The site on this bacterial polymerase nucleotidyl transferase domain-containing protein is chemically mixed. Along one helix and the loop after it, nonpolar side chains lie among acidic and basic ones, so a binder has to cover hydrophobic surface without stranding the charges beside it. All structures and effects on binding described here are computed estimates, and none has been tested experimentally.

Target sequence: MNIKTVKEYEYYRKNWRDYSNRLKSEVLKVLPDAEVYVFGSVVRGNTHPTSDIDVLIVSREFKNIKKRIETHAQLRLLFLDIPFEFHLITPEKLPFYKKMAKGAIVRV

Starting design, an 88-residue minibinder: PRIEEETIGREPKIPPRSDEPLAKVIRKLESLIEGLGSGDGSVDFEALDRLLDEIDSAGETNREAKAEALALIFKFLKKQKQEQQQQQ

Here is the predicted structure of the unmutated complex.
């Protein structure tokens, strides 16, 4: 487990595409129709050493609060050492995130 | 500004949520788990969701506490499922 060093976090941030692809793979195992996006500073390329990887997971299943909590906790545990910041939303909220991101958003 | 729950899951208006110690989160989770057997039947998933957000926001230096808190989330969900089955 690569944890606890500044170099390890820098590596995760520099390789955010690889780690987000791994996240997408895990999400699709339980939510086949989900969409995964990354947005914010890692997409713009101007991260700070403490920047998180902002990930957006979109599924209609997240209308169910129990399902949302369960999924969030499962993903946090699976990626405990990866500096993801999870945003689990329903599809109707996606346009707001795209507008807020002002182009700094990528579909995985 | 209070509309953020309707449009986004978390608003980045500013610094992360206040730094409550994970020790308090763990105590609250343990209390919620104990209360499941009380027979009132109601489950406050909104409180659980807020506690999960606190777990997620904790600094990386609290890795062991974060893992313990997540285990309590799963314990709560498992026990709640058992209580639901008894009422069904």

The binder meets the target mainly through its helices 3 and 4, which lie against the stretch from target I65 to D81. Each design makes one substitution in the working design, the best one so far, and is compared with it.

Following L52W, the binder is predicted to bind the target far less tightly. Binder L52, on helix 3, rests against target I69, H72 and A73. With tryptophan there, no reliable binding arrangement emerges, so its contacts are unknown. The indole is probably too large for the space between the helices. Leucine stays.

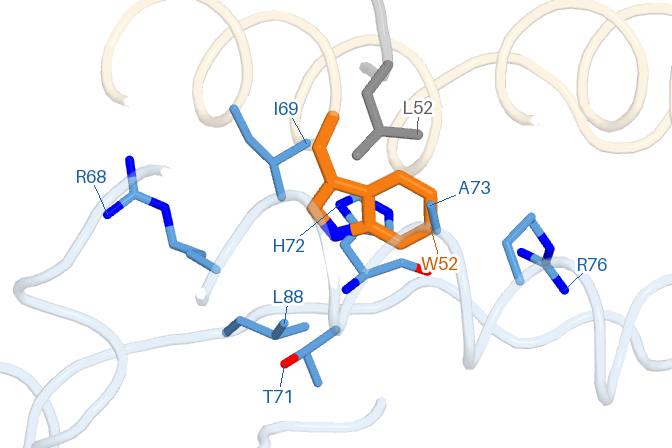
L52W overlaid on the earlier design's pose near target I69, H72, A73 and R76, with the old side chain in gray, the new one in orange and target residues in blue. In every panel, a dashed line is a polar contact in that particular model; some don't hold up in repeat predictions, and the text doesn't count them.

Predicted affinity after L70Y is greatly reduced. Tyrosine at this helix 4 position touches the same target residues as leucine: A73, R76 and L77. The binder moves, however, and although its A67 gains target L80, its R63 and K66 lose that residue and its L52 loses target A73. The larger, more polar side chain appears to fit only at its neighbors' expense, and it is dropped.

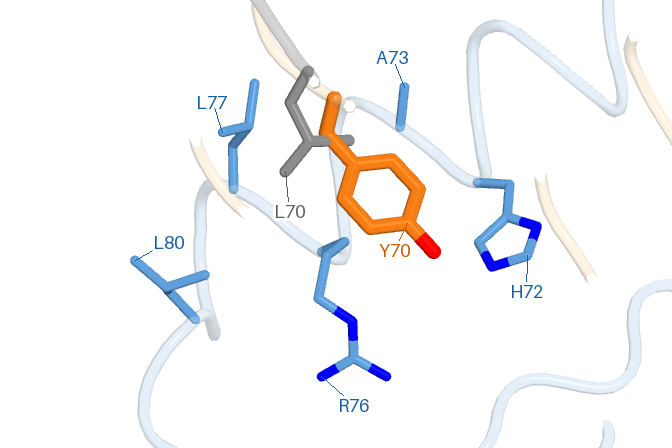
L70Y beside target A73, R76, L77 and L80.

The F45M variant's modeled affinity seems about the same as that of the working design. Binder F45, on helix 3, covers target I65, K66 and I69, while methionine reaches only the first two. The binder also shifts, bringing its E60 near target D81 and its K66 near target R76, both like-charge pairs. The aromatic ring looks dispensable, but with no gain, F45 remains.

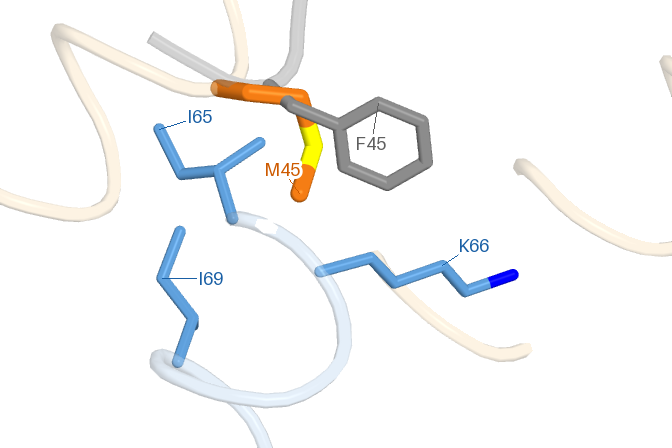
F45M with target I65, K66 and I69.

With D56N in place, the binder is predicted to underperform the working design by a wide margin. Binder D56, on helix 3, lies against target H72, hydrogen-bonds to it and forms a salt bridge with target R76. The asparagine variant yields no trustworthy model of the complex. Since the amide keeps nearly the same shape but lacks the charge, the carboxylate itself is likely what matters. D56 is kept.

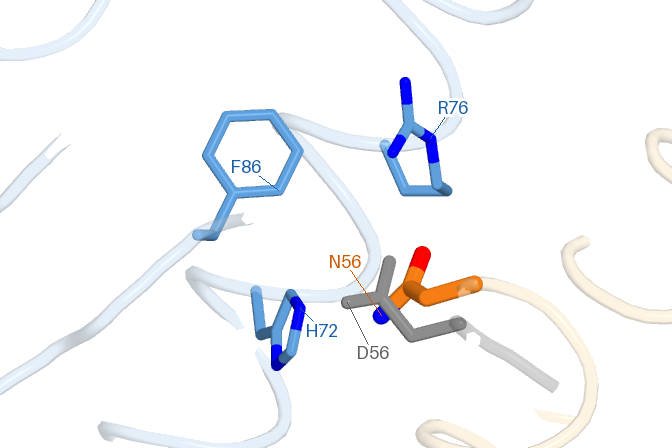
D56N near target H72, R76 and F86.

E46L is expected to leave the design an about equally good binder. Glutamate and leucine at this helix 3 position both touch only target I65. Leucine is the more natural partner for isoleucine, but one contact at the rim may bury too little surface to matter. The substitution is not carried forward.

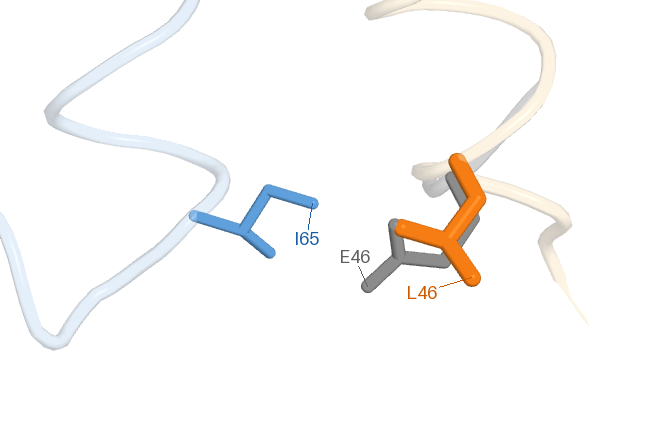
E46L next to target I65.

For binding to the target, L70E is computed to be strongly unfavorable. It replaces the leucine seated on target A73, R76 and L77, and the resulting complex cannot be modeled with confidence. A carboxylate could in principle pair with that arginine, but would have to shed water beside two nonpolar residues. Taken with L70Y, this suggests a need for a nonpolar side chain of moderate size, and leucine stays.

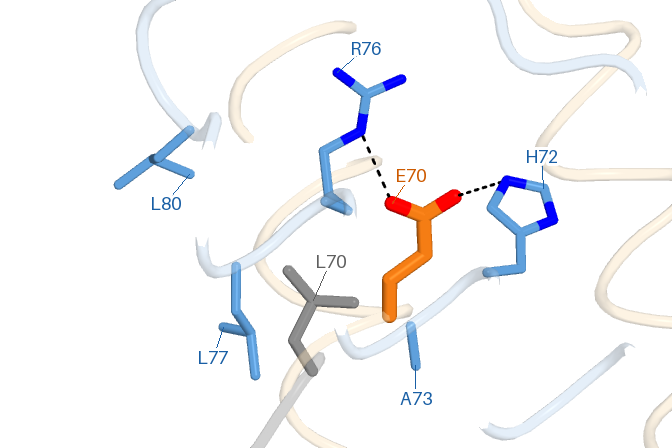
L70E facing target A73, R76 and L77.

Following E60F, the binder is predicted to bind about as tightly as the working design. Binder E60 sits in the loop between helices 3 and 4 and touches target Y9. Phenylalanine keeps that contact and adds target M1, T5 and T50 as the binder repositions. The wider contact brings no evident benefit, perhaps because it lies outside the main helical interface, so E60 remains.

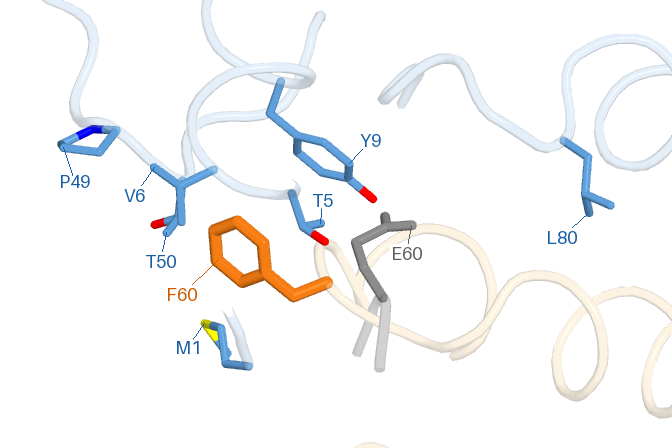
E60F among target M1, T5, Y9 and T50.

Modeled affinity after D49L is essentially unchanged. Binder D49, on helix 3, forms a salt bridge with target R68 and lies against target I69. Leucine keeps only the I69 contact, and the pose moves. Either the ion pair contributes little, as is common for those exposed to water, or nonpolar packing makes up for it. The working design keeps D49.

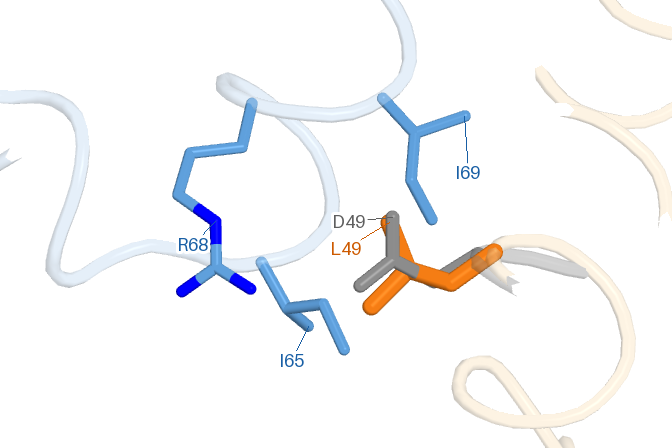
D49L beside target R68 and I69.

The I73H variant's predicted affinity appears far lower than that of the working design. Both side chains, on helix 4, only graze target I69 and A73, but the interface rearranges around them. Binder L48 loses target I69, binder L77 loses target E70 and binder Q80 loses its hydrogen bond to target K66, while binder I55 gains target R76. Isoleucine may support the surrounding packing in a way that a flat, polar imidazole cannot, and it is retained.

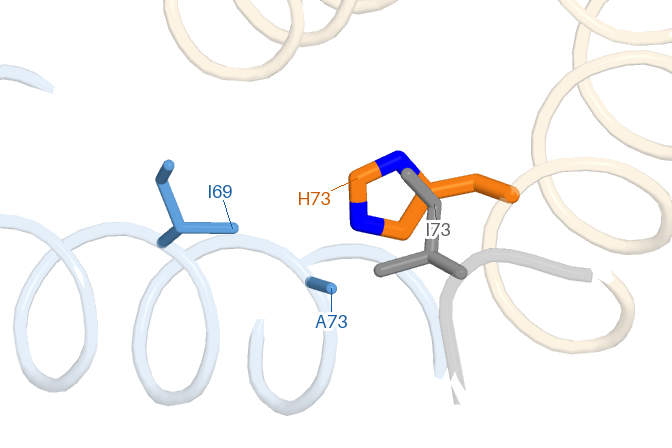
I73H near target I69 and A73.

With E83V in place, the binder is predicted to outperform the working design. Neither glutamate nor valine at this position, late in helix 4, makes lasting contact with the target. The pose changes, but the contacts do not explain the improvement. This variant becomes the working design.

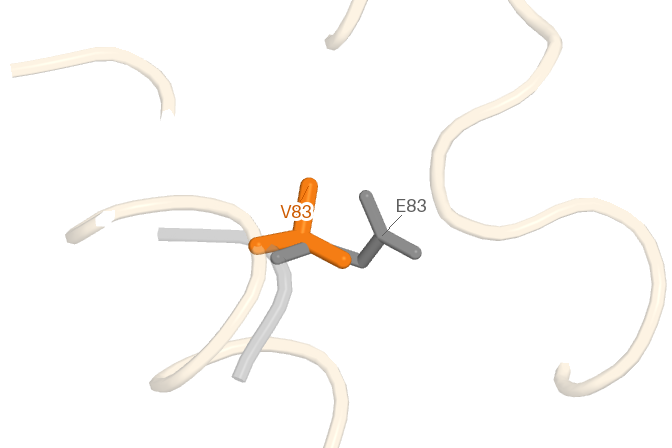
E83V, with no target residue close enough to be drawn.

D49E leaves the design, by prediction, about as good a binder as before. The longer acid preserves both the salt bridge with target R68 and the contact with target I69, while binder I73 slips off target A73. As with D49L, the position seems tolerant, and aspartate stays.

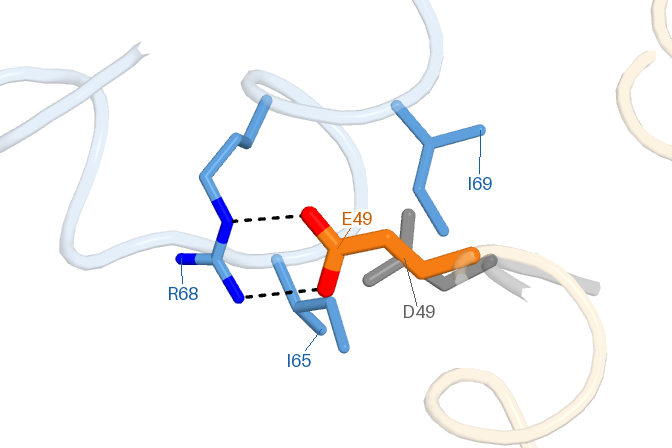
D49E with target R68 and I69.

E6R has no appreciable computed effect on binding. This helix 1 position has no consistent contact with the target before or after, although the binder's placement changes. The charge reversal is presumably too remote to matter, and it is not adopted.

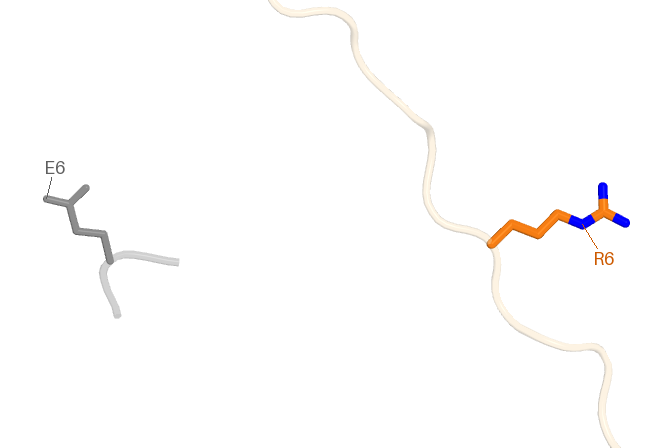
E6R, with the old binder overlaid on the new pose and no target residue near enough to be drawn.

Following L52F, the binder is expected to bind far less tightly. Phenylalanine keeps target H72 and A73 but trades target I69 for R76. Elsewhere, binder I73 loses target A73 and binder E60 gains target Y9. As with tryptophan, the likely problem is a rigid ring in a space suited to a smaller aliphatic group. L52 is kept.

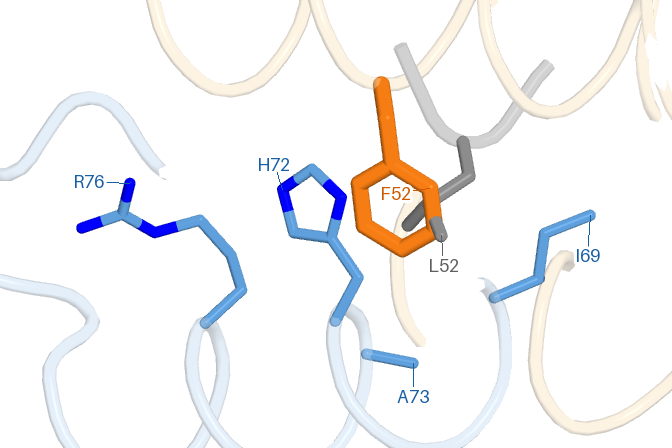
L52F against target I69, H72, A73 and R76.

Predicted affinity after L77R is reduced. Binder L77, on helix 4, lies against target K66 and E70, and arginine keeps both while adding a salt bridge to that glutamate. In the shifted pose, binder I55 reaches target R76, binder E60 reaches target Y9, and binder D56 hydrogen-bonds to the backbone of target F86. However, binder I73 loses target A73 and binder Q80 loses its hydrogen bond to target K66. The gains apparently do not repay the disturbance along helix 4, so leucine remains.

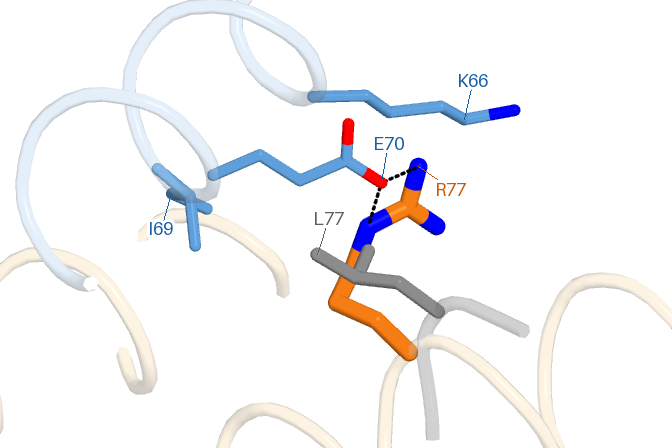
L77R beside target K66, I69 and E70.

The F74L variant's modeled affinity appears higher than that of the working design. Binder F74, on helix 4, touches target A73 and Q74, and leucine adds target E70. Binder L77 now reaches target I69, and binder K66 lies against target R76 despite their like charges. The smaller side chain may let the helices settle together more closely. This variant, carrying E83V and F74L, becomes the working design.

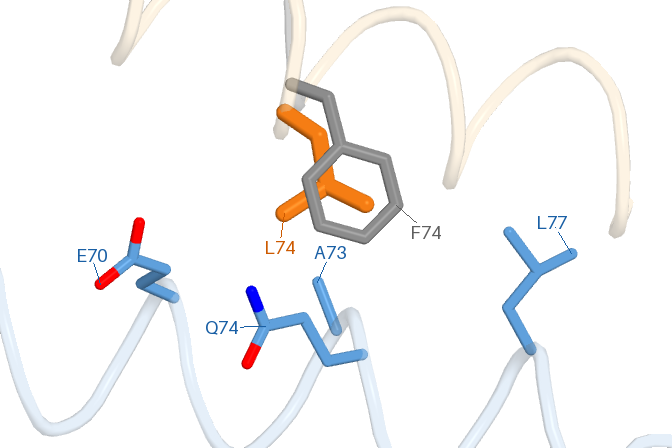
F74L with target E70, A73, Q74 and L77.

With F45Y in place, the binder is predicted to roughly match the working design. Tyrosine covers target I65, K66 and I69 just as phenylalanine does. Together with F45M, this suggests that several sizable, mostly nonpolar side chains can serve here. F45 stays.

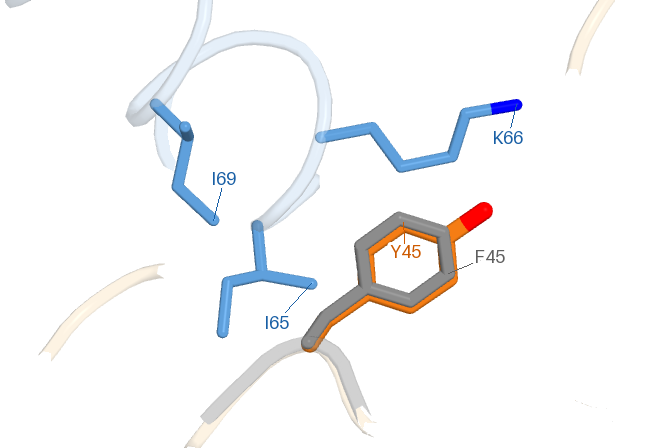
F45Y over target I65, K66 and I69.

R63K leaves the binder about equally strong in the model. Binder R63, on helix 4, forms a salt bridge with target D81 and touches target L80. Lysine keeps only the salt bridge, which suggests that the L80 contact adds little. Arginine is retained.

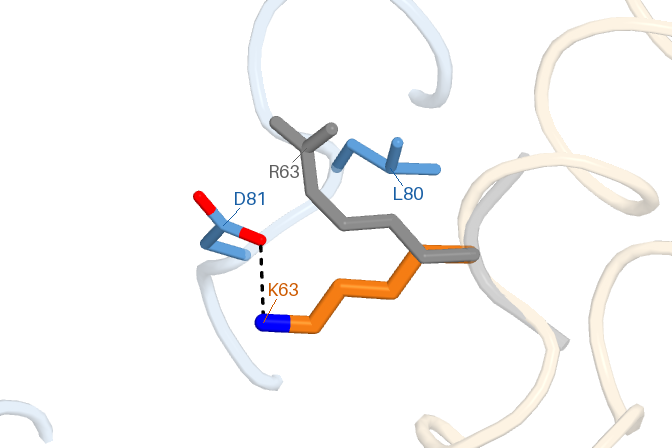
R63K near target L80 and D81.

The best design overall carries E83V and F74L. It is predicted to bind better than the starting design, and its interface is modeled with confidence.

Final sequence: PRIEEETIGREPKIPPRSDEPLAKVIRKLESLIEGLGSGDGSVDFEALDRLLDEIDSAGETNREAKAEALALILKFLKKQKQVQQQQQ

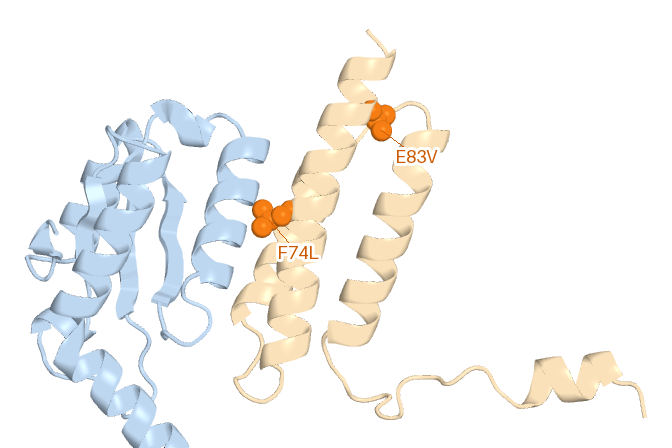
The whole final complex, with the target in pale blue, the binder in pale orange and the side chains that differ from the start as orange spheres.

The predictions favor a binder that lays aliphatic side chains along target I69, A73 and L77. That means leucine at binder positions 52 and 70, supported by isoleucine at 73, and leucine in preference to phenylalanine at 74 and to arginine at 77. They also favor a carboxylate at binder 56, facing target H72 and R76. Binder positions 45, 46, 49 and 60 tolerate the alternatives tried, and either arginine or lysine at 63 can meet target D81. Valine is favored over glutamate at binder 83, for reasons the contacts do not reveal.

The changes to avoid, by these predictions, are aromatic bulk at binder 52 or 70, an acid at 70, histidine at 73 and loss of the charge at 56. An added salt bridge or a wider contact at the periphery does not by itself make a design better.